# Editing an antibody Fv against a Methylopila RelE/StbE family toxin

The target was a RelE/StbE family addiction module toxin from Methylopila.

Target sequence: MIVRYTARARDHLRAIGDHIGQDDPIAAGRVLDRIGQAVSRLEAFPLSGRRGRRRGSYELLVPRLPYIVVYRMREDYVDILGVFHAARHPSTRTKP

Starting Fv, numbered sequentially along each chain: VH: EVQLVQSGAEVKKPGSSVKVSCKASGYIFRFFLMHWVRQAPGQGLEWIGYIGPNSGKTKYAQKFQGRVTLTSDKSTSTAYMELSSLRSEDTAVYYCAREGDDNGGMGVWGQGTTVTVSS VL: DIQMTQSPSSLSASVGDRVTITCRASEHIDNELSWYQQKPGKVPKLLIYNANNLHEGVPSRFSGSGSGTDFTLTISSLQPEDVATYYCQHSYTSPWTFGQGTRLEIK

Structure prediction before any mutation:
Amino acid sequence: MIVRYTARARDHLRAIGDHIGQDDPIAAGRVLDRIGQAVSRLEAFPLSGRRGRRRGSYELLVPRLPYIVVYRMREDYVDILGVFHAARHPSTRTKP
Amino acid sequence: EVQLVQSGAEVKKPGSSVKVSCKASGYIFRFFLMHWVRQAPGQGLEWIGYIGPNSGKTKYAQKFQGRVTLTSDKSTSTAYMELSSLRSEDTAVYYCAREGDDNGGMGVWGQGTTVTVSS
Amino acid sequence: DIQMTQSPSSLSASVGDRVTITCRASEHIDNELSWYQQKPGKVPKLLIYNANNLHEGVPSRFSGSGSGTDFTLTISSLQPEDVATYYCQHSYTSPWTFGQGTRLEIK
């Protein structure tokens, strides 16, 4: 499968990068790279996220970062629907 | 402003290879698929393949499988298409094109690179 | 591979006419169809994506409809600047095949 980003997801990622980059442009780049790495793994392991709140959606917690990637699976594609901060996302998951 | 700027025209001999570059600017390169399309003189549009610049994953039309290689360099925001074992029927204008919003079609096109294969 | 067949191959119409171009997919493609305009000597330009969404900057006289296998591009009132070749293309699965094109001319 191949990852695609919706316009909404791209806007979310731009906002994340801009917010962090106001104070630390290098940190902004690292955060976007880590999100990108987590997202790219969905190409091989599209079921590694949990079922999302909407029917047919899934949620992936980005390792070691407070971000949740919301996505859906299509025949050839993993469509990234949004990227949300875990504290502000209604489907916040708790760790054991 | 979103732009795709391609490398210049090429004249090649049969059996050789060509590598066309496509420099992207004005957007976050890794968030958009990059497509390659060609158009022979007086002919329609022909899809070659795409690359996901974040992962480097590619898909090719069967006609080009084994002869085409798509690559990209995130640090320079540049995509590349290499076509080997050139024949006279590979004479065409080659375009890079970025996917559009909401994954719809190809919204931004490079200016095209004319590749002429002559004996 | 999914084949895309356009009709007609060419047509002539008068300024102000309603123009309809059709595209048929050999297999079901949901709504994953795009329309492009290519004027002579120019690069292709996206008009419609996902069957019926107007791309930014495209005049509202252009519209798209259809789903599944049968799709239509409509120009509600033909203008002189609409002289071009029009292509459909699906994005449902690889390869992203184009239709053969429809050449539109003014009478």

All structures and outcomes here are computed predictions, and none has been checked by experiment.

## Around the target's R10 and R4

The first design combined heavy-chain E99→D with light-chain S91→R. E99, in CDR-H3, formed a salt bridge with the target's R10, and the backbone of S91, in CDR-L3, hydrogen-bonded to the target's Y77. The pair was predicted to impair binding, so the starting design remained the incumbent. The shorter D99 lost the bridge, while R91 brought positive charge near the target's R4, which lost its salt bridge to light-chain E32. Repulsion is a plausible cause, though neither edit was tried alone.

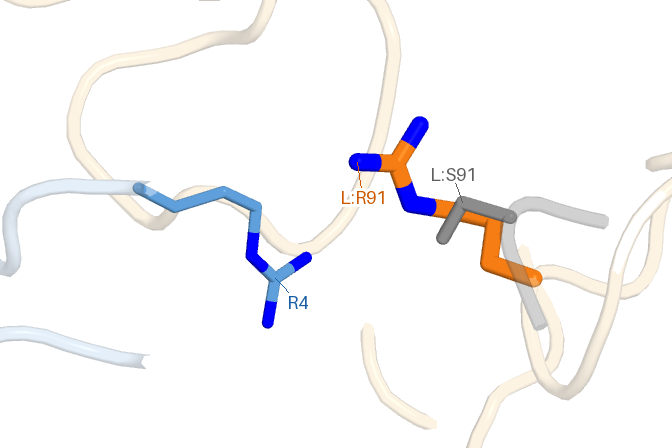
Light-chain S91→R near the target's R4, with the old side chain gray, the new one orange and target residues blue. The close-ups each come from a single predicted structure, whose polar contacts are dashed; the text follows the consensus of the predictions, so the two can differ.

Next came heavy-chain E99→T and N103→Y. Besides removing the R10 bridge, this replaced a CDR-H3 asparagine that lay against the target's R4 and hydrogen-bonded to its Y5 backbone. The edits were predicted to be tolerated but were not kept. T99 hydrogen-bonded to R10, and Y103 touched the target's R4, T6 and D79 and hydrogen-bonded to R72. These contacts may have offset the losses.

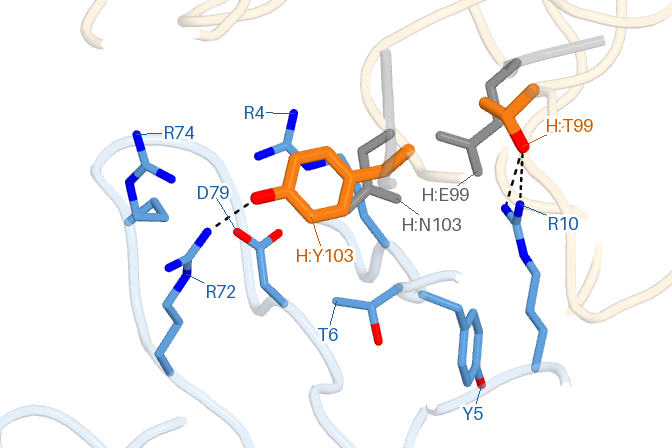
Heavy-chain E99→T and N103→Y among the target's R4, T6, R10, R72 and D79.

Heavy-chain E99→S removed the same bridge with no accompanying edit. It was predicted to be harmless, and the incumbent stayed. Serine hardly reached R10, which suggests that the bridge was dispensable.

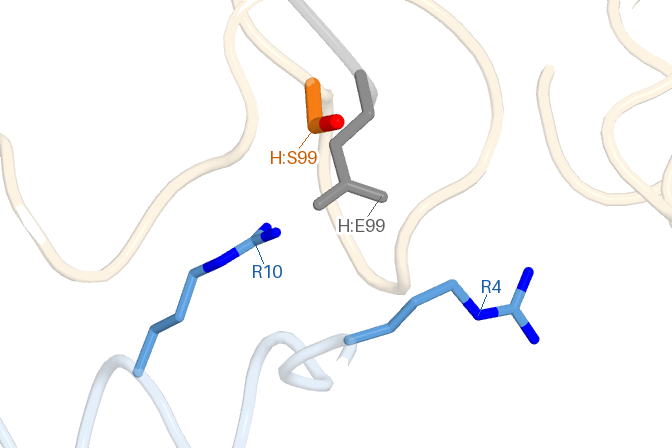
Heavy-chain E99→S with the target's R4 and R10.

## The G36 helix and the surface around R4

Heavy-chain N54→H was paired with heavy-chain D102→F. N54, in CDR-H2, rested on the target's G36 and hydrogen-bonded to its backbone, while D102, in CDR-H3, bonded to the target's A7 backbone. By the model, this design was less likely to bind, and it was dropped. H54 lay across G36, Q37 and S40, and F102 against A7. Both hydrogen bonds were gone, and the added packing perhaps failed to make up for them.

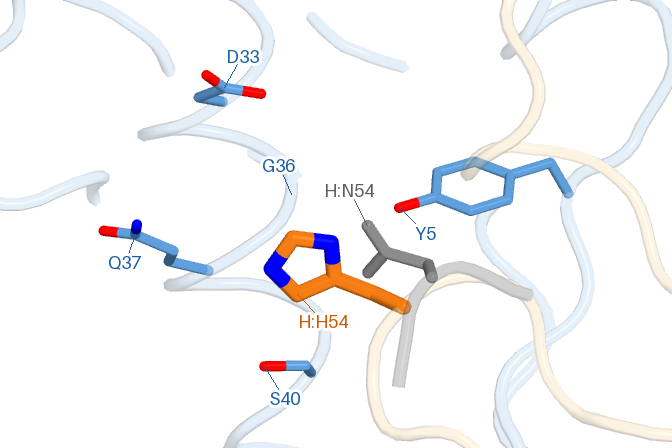
Heavy-chain N54→H beside the target's G36, Q37 and S40.

Another design joined heavy-chain L33→D to light-chain E32→Y. L33, in CDR-H1, contacted the target's I2 and R4, and E32, in CDR-L1, formed salt bridges with its R4 and R74. The combination was predicted to be severely damaging and was discarded. No reliable bound arrangement emerged, so new contacts could not be read. Putting a charge beside the hydrophobic I2 or removing the acid between two arginines could each have contributed.

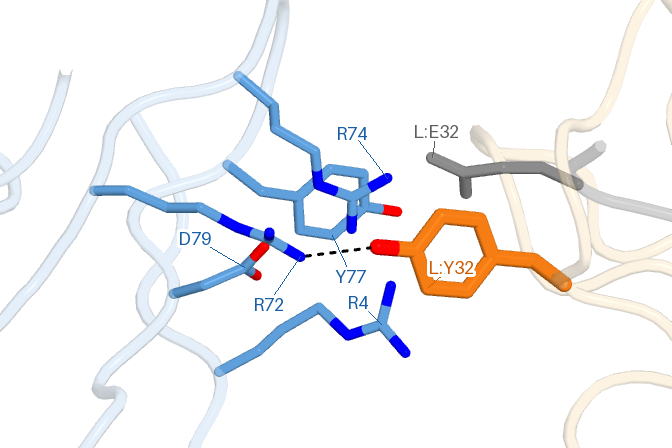
Light-chain E32→Y with target residues including R4 and R74.

Heavy-chain N54→F and N103→T replaced the asparagines that hydrogen-bonded to the target's G36 and Y5 backbones. Predicted binding was about unchanged, leaving the incumbent in place. F54 covered the target's D33, G36 and Q37, and T103 touched its R4 and T6. Neither hydrogen bond appeared essential, at least with packing in its place.

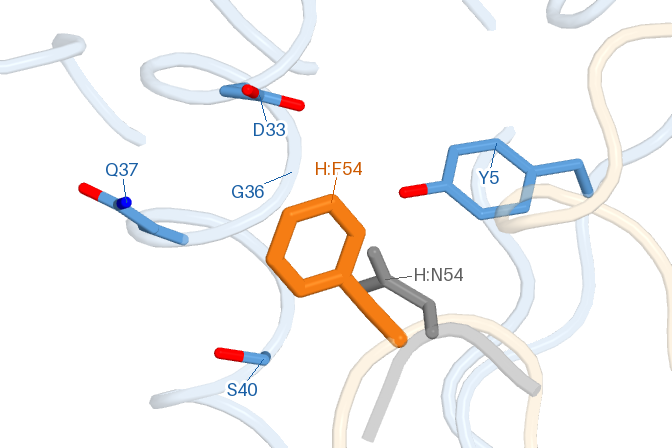
Heavy-chain N54→F beside the target's D33, G36 and Q37.

Light-chain S91→H revisited the residue whose backbone bonded to the target's Y77. The model treated it as tolerated, and it was not adopted. H91 only grazed R4 and Y77, and heavy-chain N54 gained a hydrogen bond to the target's S40. Serine itself thus seemed unnecessary, and a mostly neutral histidine would avoid the repulsion suspected for arginine.

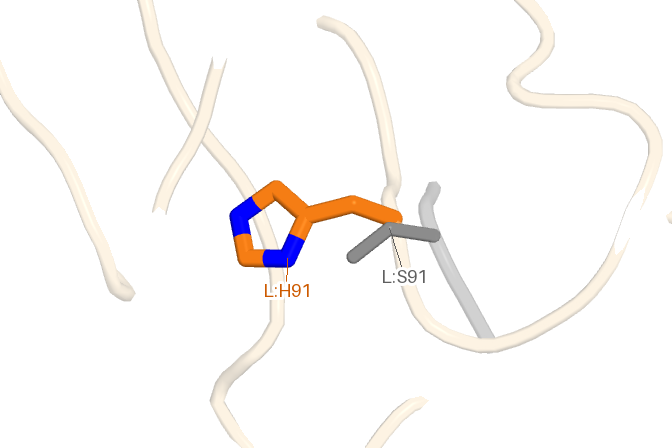
Light-chain S91→H, with no target residue close enough to be drawn.

## The R10 side chain

Heavy-chain F32→E and E99→L changed two partners of the target's R10: the CDR-H1 ring that lay against it and the acid that paired with it. This design was far less likely to bind, by the model, and was set aside. E32 did form a salt bridge with R10, but L99 made almost no contact, heavy-chain F31 lost its backbone bond to R10, and heavy-chain R98 ended up near that like charge. Since E99→S was tolerated, losing the original bridge probably was not the whole explanation. The missing ring or a poorly placed leucine may have mattered more.

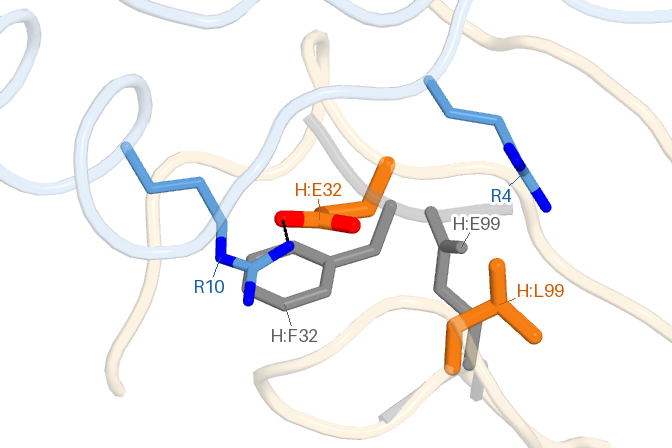
Heavy-chain F32→E and E99→L with the target's R4 and R10.

## CDR-H2 around the target's I2 and E43

Heavy-chain K57→W replaced a lysine lying against the target's E43. The edit was predicted to be very harmful and was rejected. W57 touched both I2 and E43, so the contacts alone did not explain the drop. A bulky, neutral ring may suit this acidic spot less well than a flexible, positive side chain.

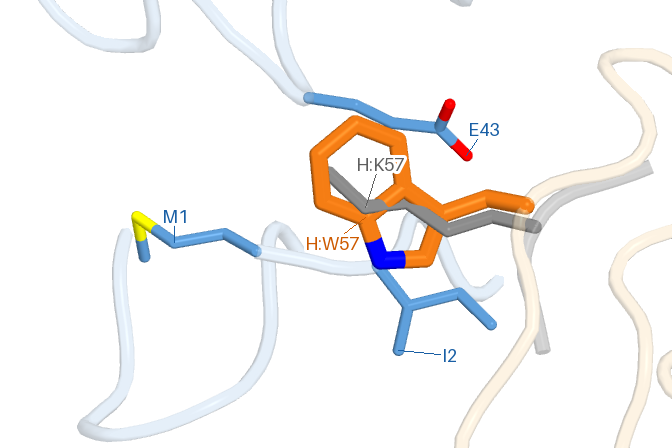
Heavy-chain K57→W near the target's M1, I2 and E43.

Heavy-chain S55→H altered a serine that hydrogen-bonded to the target's E43. The predicted effect was neutral, so the incumbent held. H55 settled against the target's S40 instead, and heavy-chain P53 gained contact with its Y5. This packing may have balanced the loss of several polar contacts, including the bond to E43.

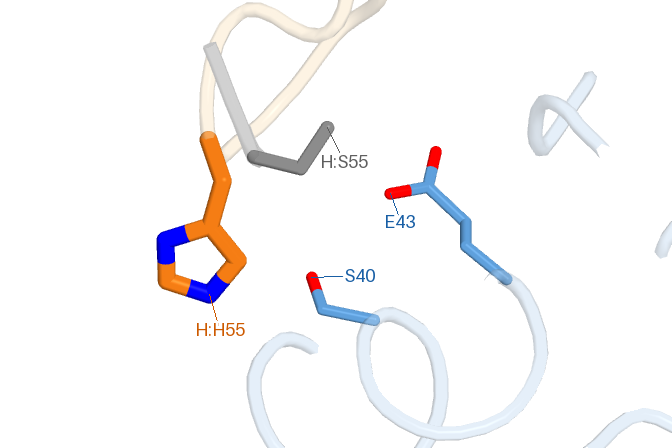
Heavy-chain S55→H with the target's S40 and E43.

Heavy-chain G52→N added a side chain where glycine had only brushed the target's I2. It was predicted to improve binding, and this design became the incumbent. N52 rested against I2 and hydrogen-bonded to E43, while heavy-chain K57 gained a bond to the target's M1 backbone. The small amide probably filled unused space while giving the carboxylate another partner.

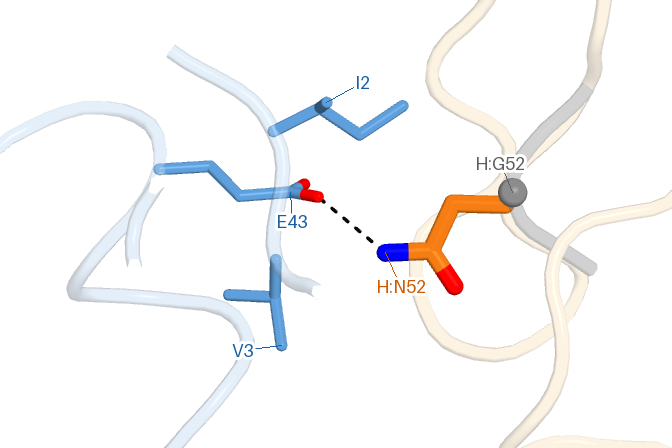
Heavy-chain G52→N with the target's I2, V3 and E43.

On that background, heavy-chain K57→V removed the lysine that now reached both the target's M1 backbone and E43. The edit was predicted to be harmless but was not carried forward. V57 scarcely touched E43, and N52 lost its contact with I2. The lysine seemed dispensable here, and the compact valine may have avoided crowding that tryptophan could cause.

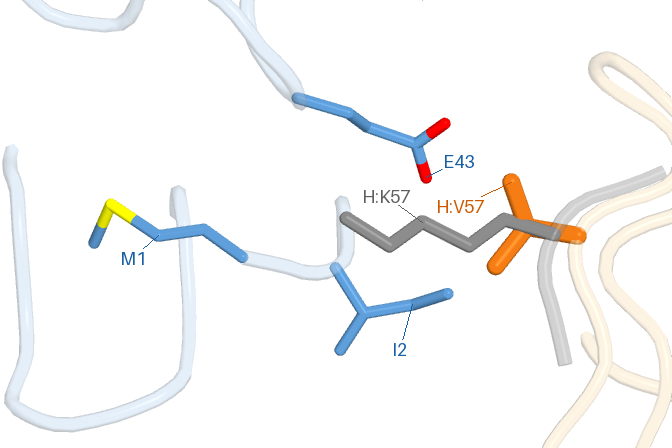
Heavy-chain K57→V near the target's M1, I2 and E43.

## CDR-H2 and the light-chain edge

Heavy-chain N54→M came with light-chain D30→K. N54 still touched and hydrogen-bonded to the target's G36, and D30, in CDR-L1, formed a salt bridge with its R74 in the incumbent. Together the edits were predicted to be advantageous, and both were kept. M54 lay on G36 without the hydrogen bond, and K30 made no lasting target contact. Methionine may fit the flat helix surface that glycine leaves, but the contacts did not explain the gain, and neither edit could be credited alone.

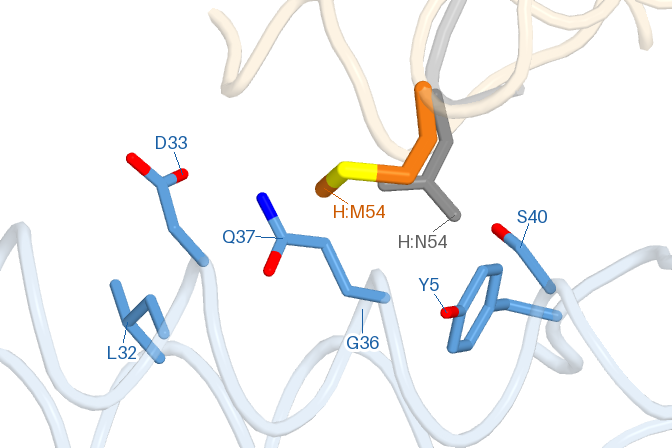
Heavy-chain N54→M beside the target's D33, G36, Q37 and S40.

Heavy-chain K57→V was then tried on this incumbent, where the lysine touched the target's E43 but no longer bonded to M1. This time it was predicted to impair binding, and lysine stayed. V57 still contacted E43, while heavy-chain G100 lost a backbone bond to the target's R10. The contacts gave no clear reason for the difference, but tolerance for valine apparently depended on the background.

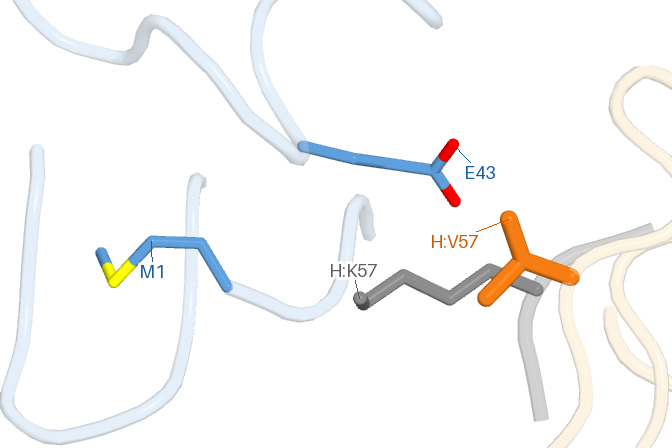
Heavy-chain K57→V with the target's M1 and E43.

## CDR-H1 along the R10 helix

Heavy-chain I28→M and F32→Y changed residues that lay against the target's R14 and R10, respectively. The model rated this design more likely to bind, and both edits were retained. M28 reached L13 as well as R14, and Y32 kept a ring against R10. Heavy-chain M54 also gained contact with Q37, and K57 regained its bond to M1. Broader packing along the helices is a likely reason, though the two edits were not separated.

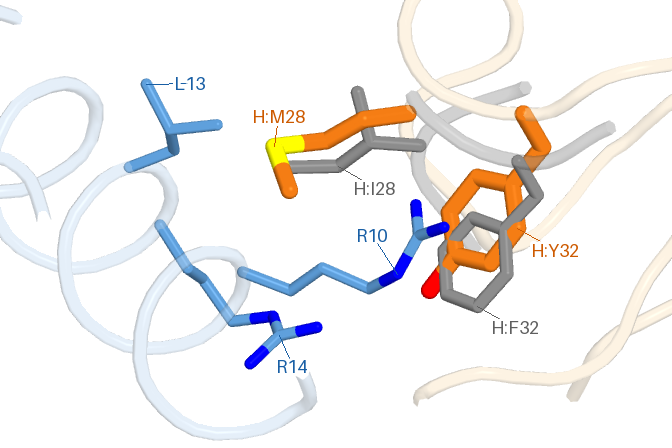
Heavy-chain I28→M and F32→Y against the target's R10, L13 and R14.

## What the target wants from a binder

The best design carried heavy-chain I28→M, F32→Y, G52→N and N54→M, plus light-chain D30→K. By the model it was far more likely to bind than the start, and its predicted interface was confident.

Final sequence: VH: EVQLVQSGAEVKKPGSSVKVSCKASGYMFRFYLMHWVRQAPGQGLEWIGYINPMSGKTKYAQKFQGRVTLTSDKSTSTAYMELSSLRSEDTAVYYCAREGDDNGGMGVWGQGTTVTVSS VL: DIQMTQSPSSLSASVGDRVTITCRASEHIKNELSWYQQKPGKVPKLLIYNANNLHEGVPSRFSGSGSGTDFTLTISSLQPEDVATYYCQHSYTSPWTFGQGTRLEIK

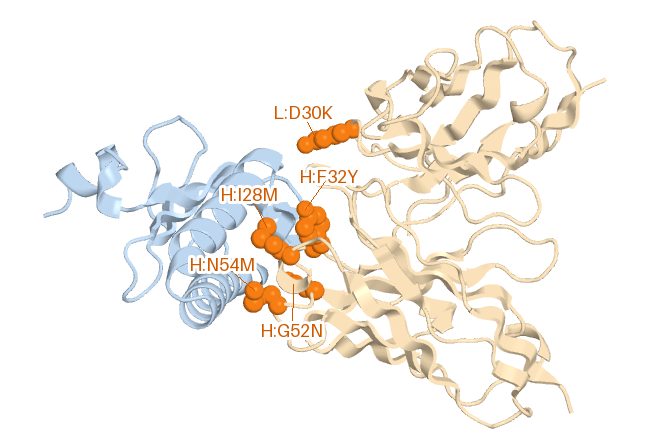
The whole final complex, with the target pale blue, the binder pale orange and the side chains that differ from the start as orange spheres.

On the target's helices, the predictions favor broad packing by the heavy chain: an aromatic at 32 against R10, the unedited F31 against Y5, L13, L32 and G36, and methionines at 28 and 54 over L13/R14 and D33/G36/Q37. Those methionines arrived only in paired edits. The unedited heavy-chain R30 supplied a salt bridge to the target's D33.

Near the target's I2 and E43, they favor a small hydrogen-bonding residue at heavy-chain 52, where asparagine gave the only gain traced to a single edit, and lysine at 57. In the light chain, they favor keeping the acid at 32 between the target's R4 and R74, while CDR-L3 held E75, D76 and Y77 in the final model. Heavy-chain 55, 99 and 103 were more forgiving.

The predictions argue against tryptophan at heavy-chain 57 and make valine there a risk. Less certainly, because the edits were paired, they disfavor acids at heavy-chain 32 or 33, leucine at heavy-chain 99, and arginine at light-chain 91 beside the target's R4.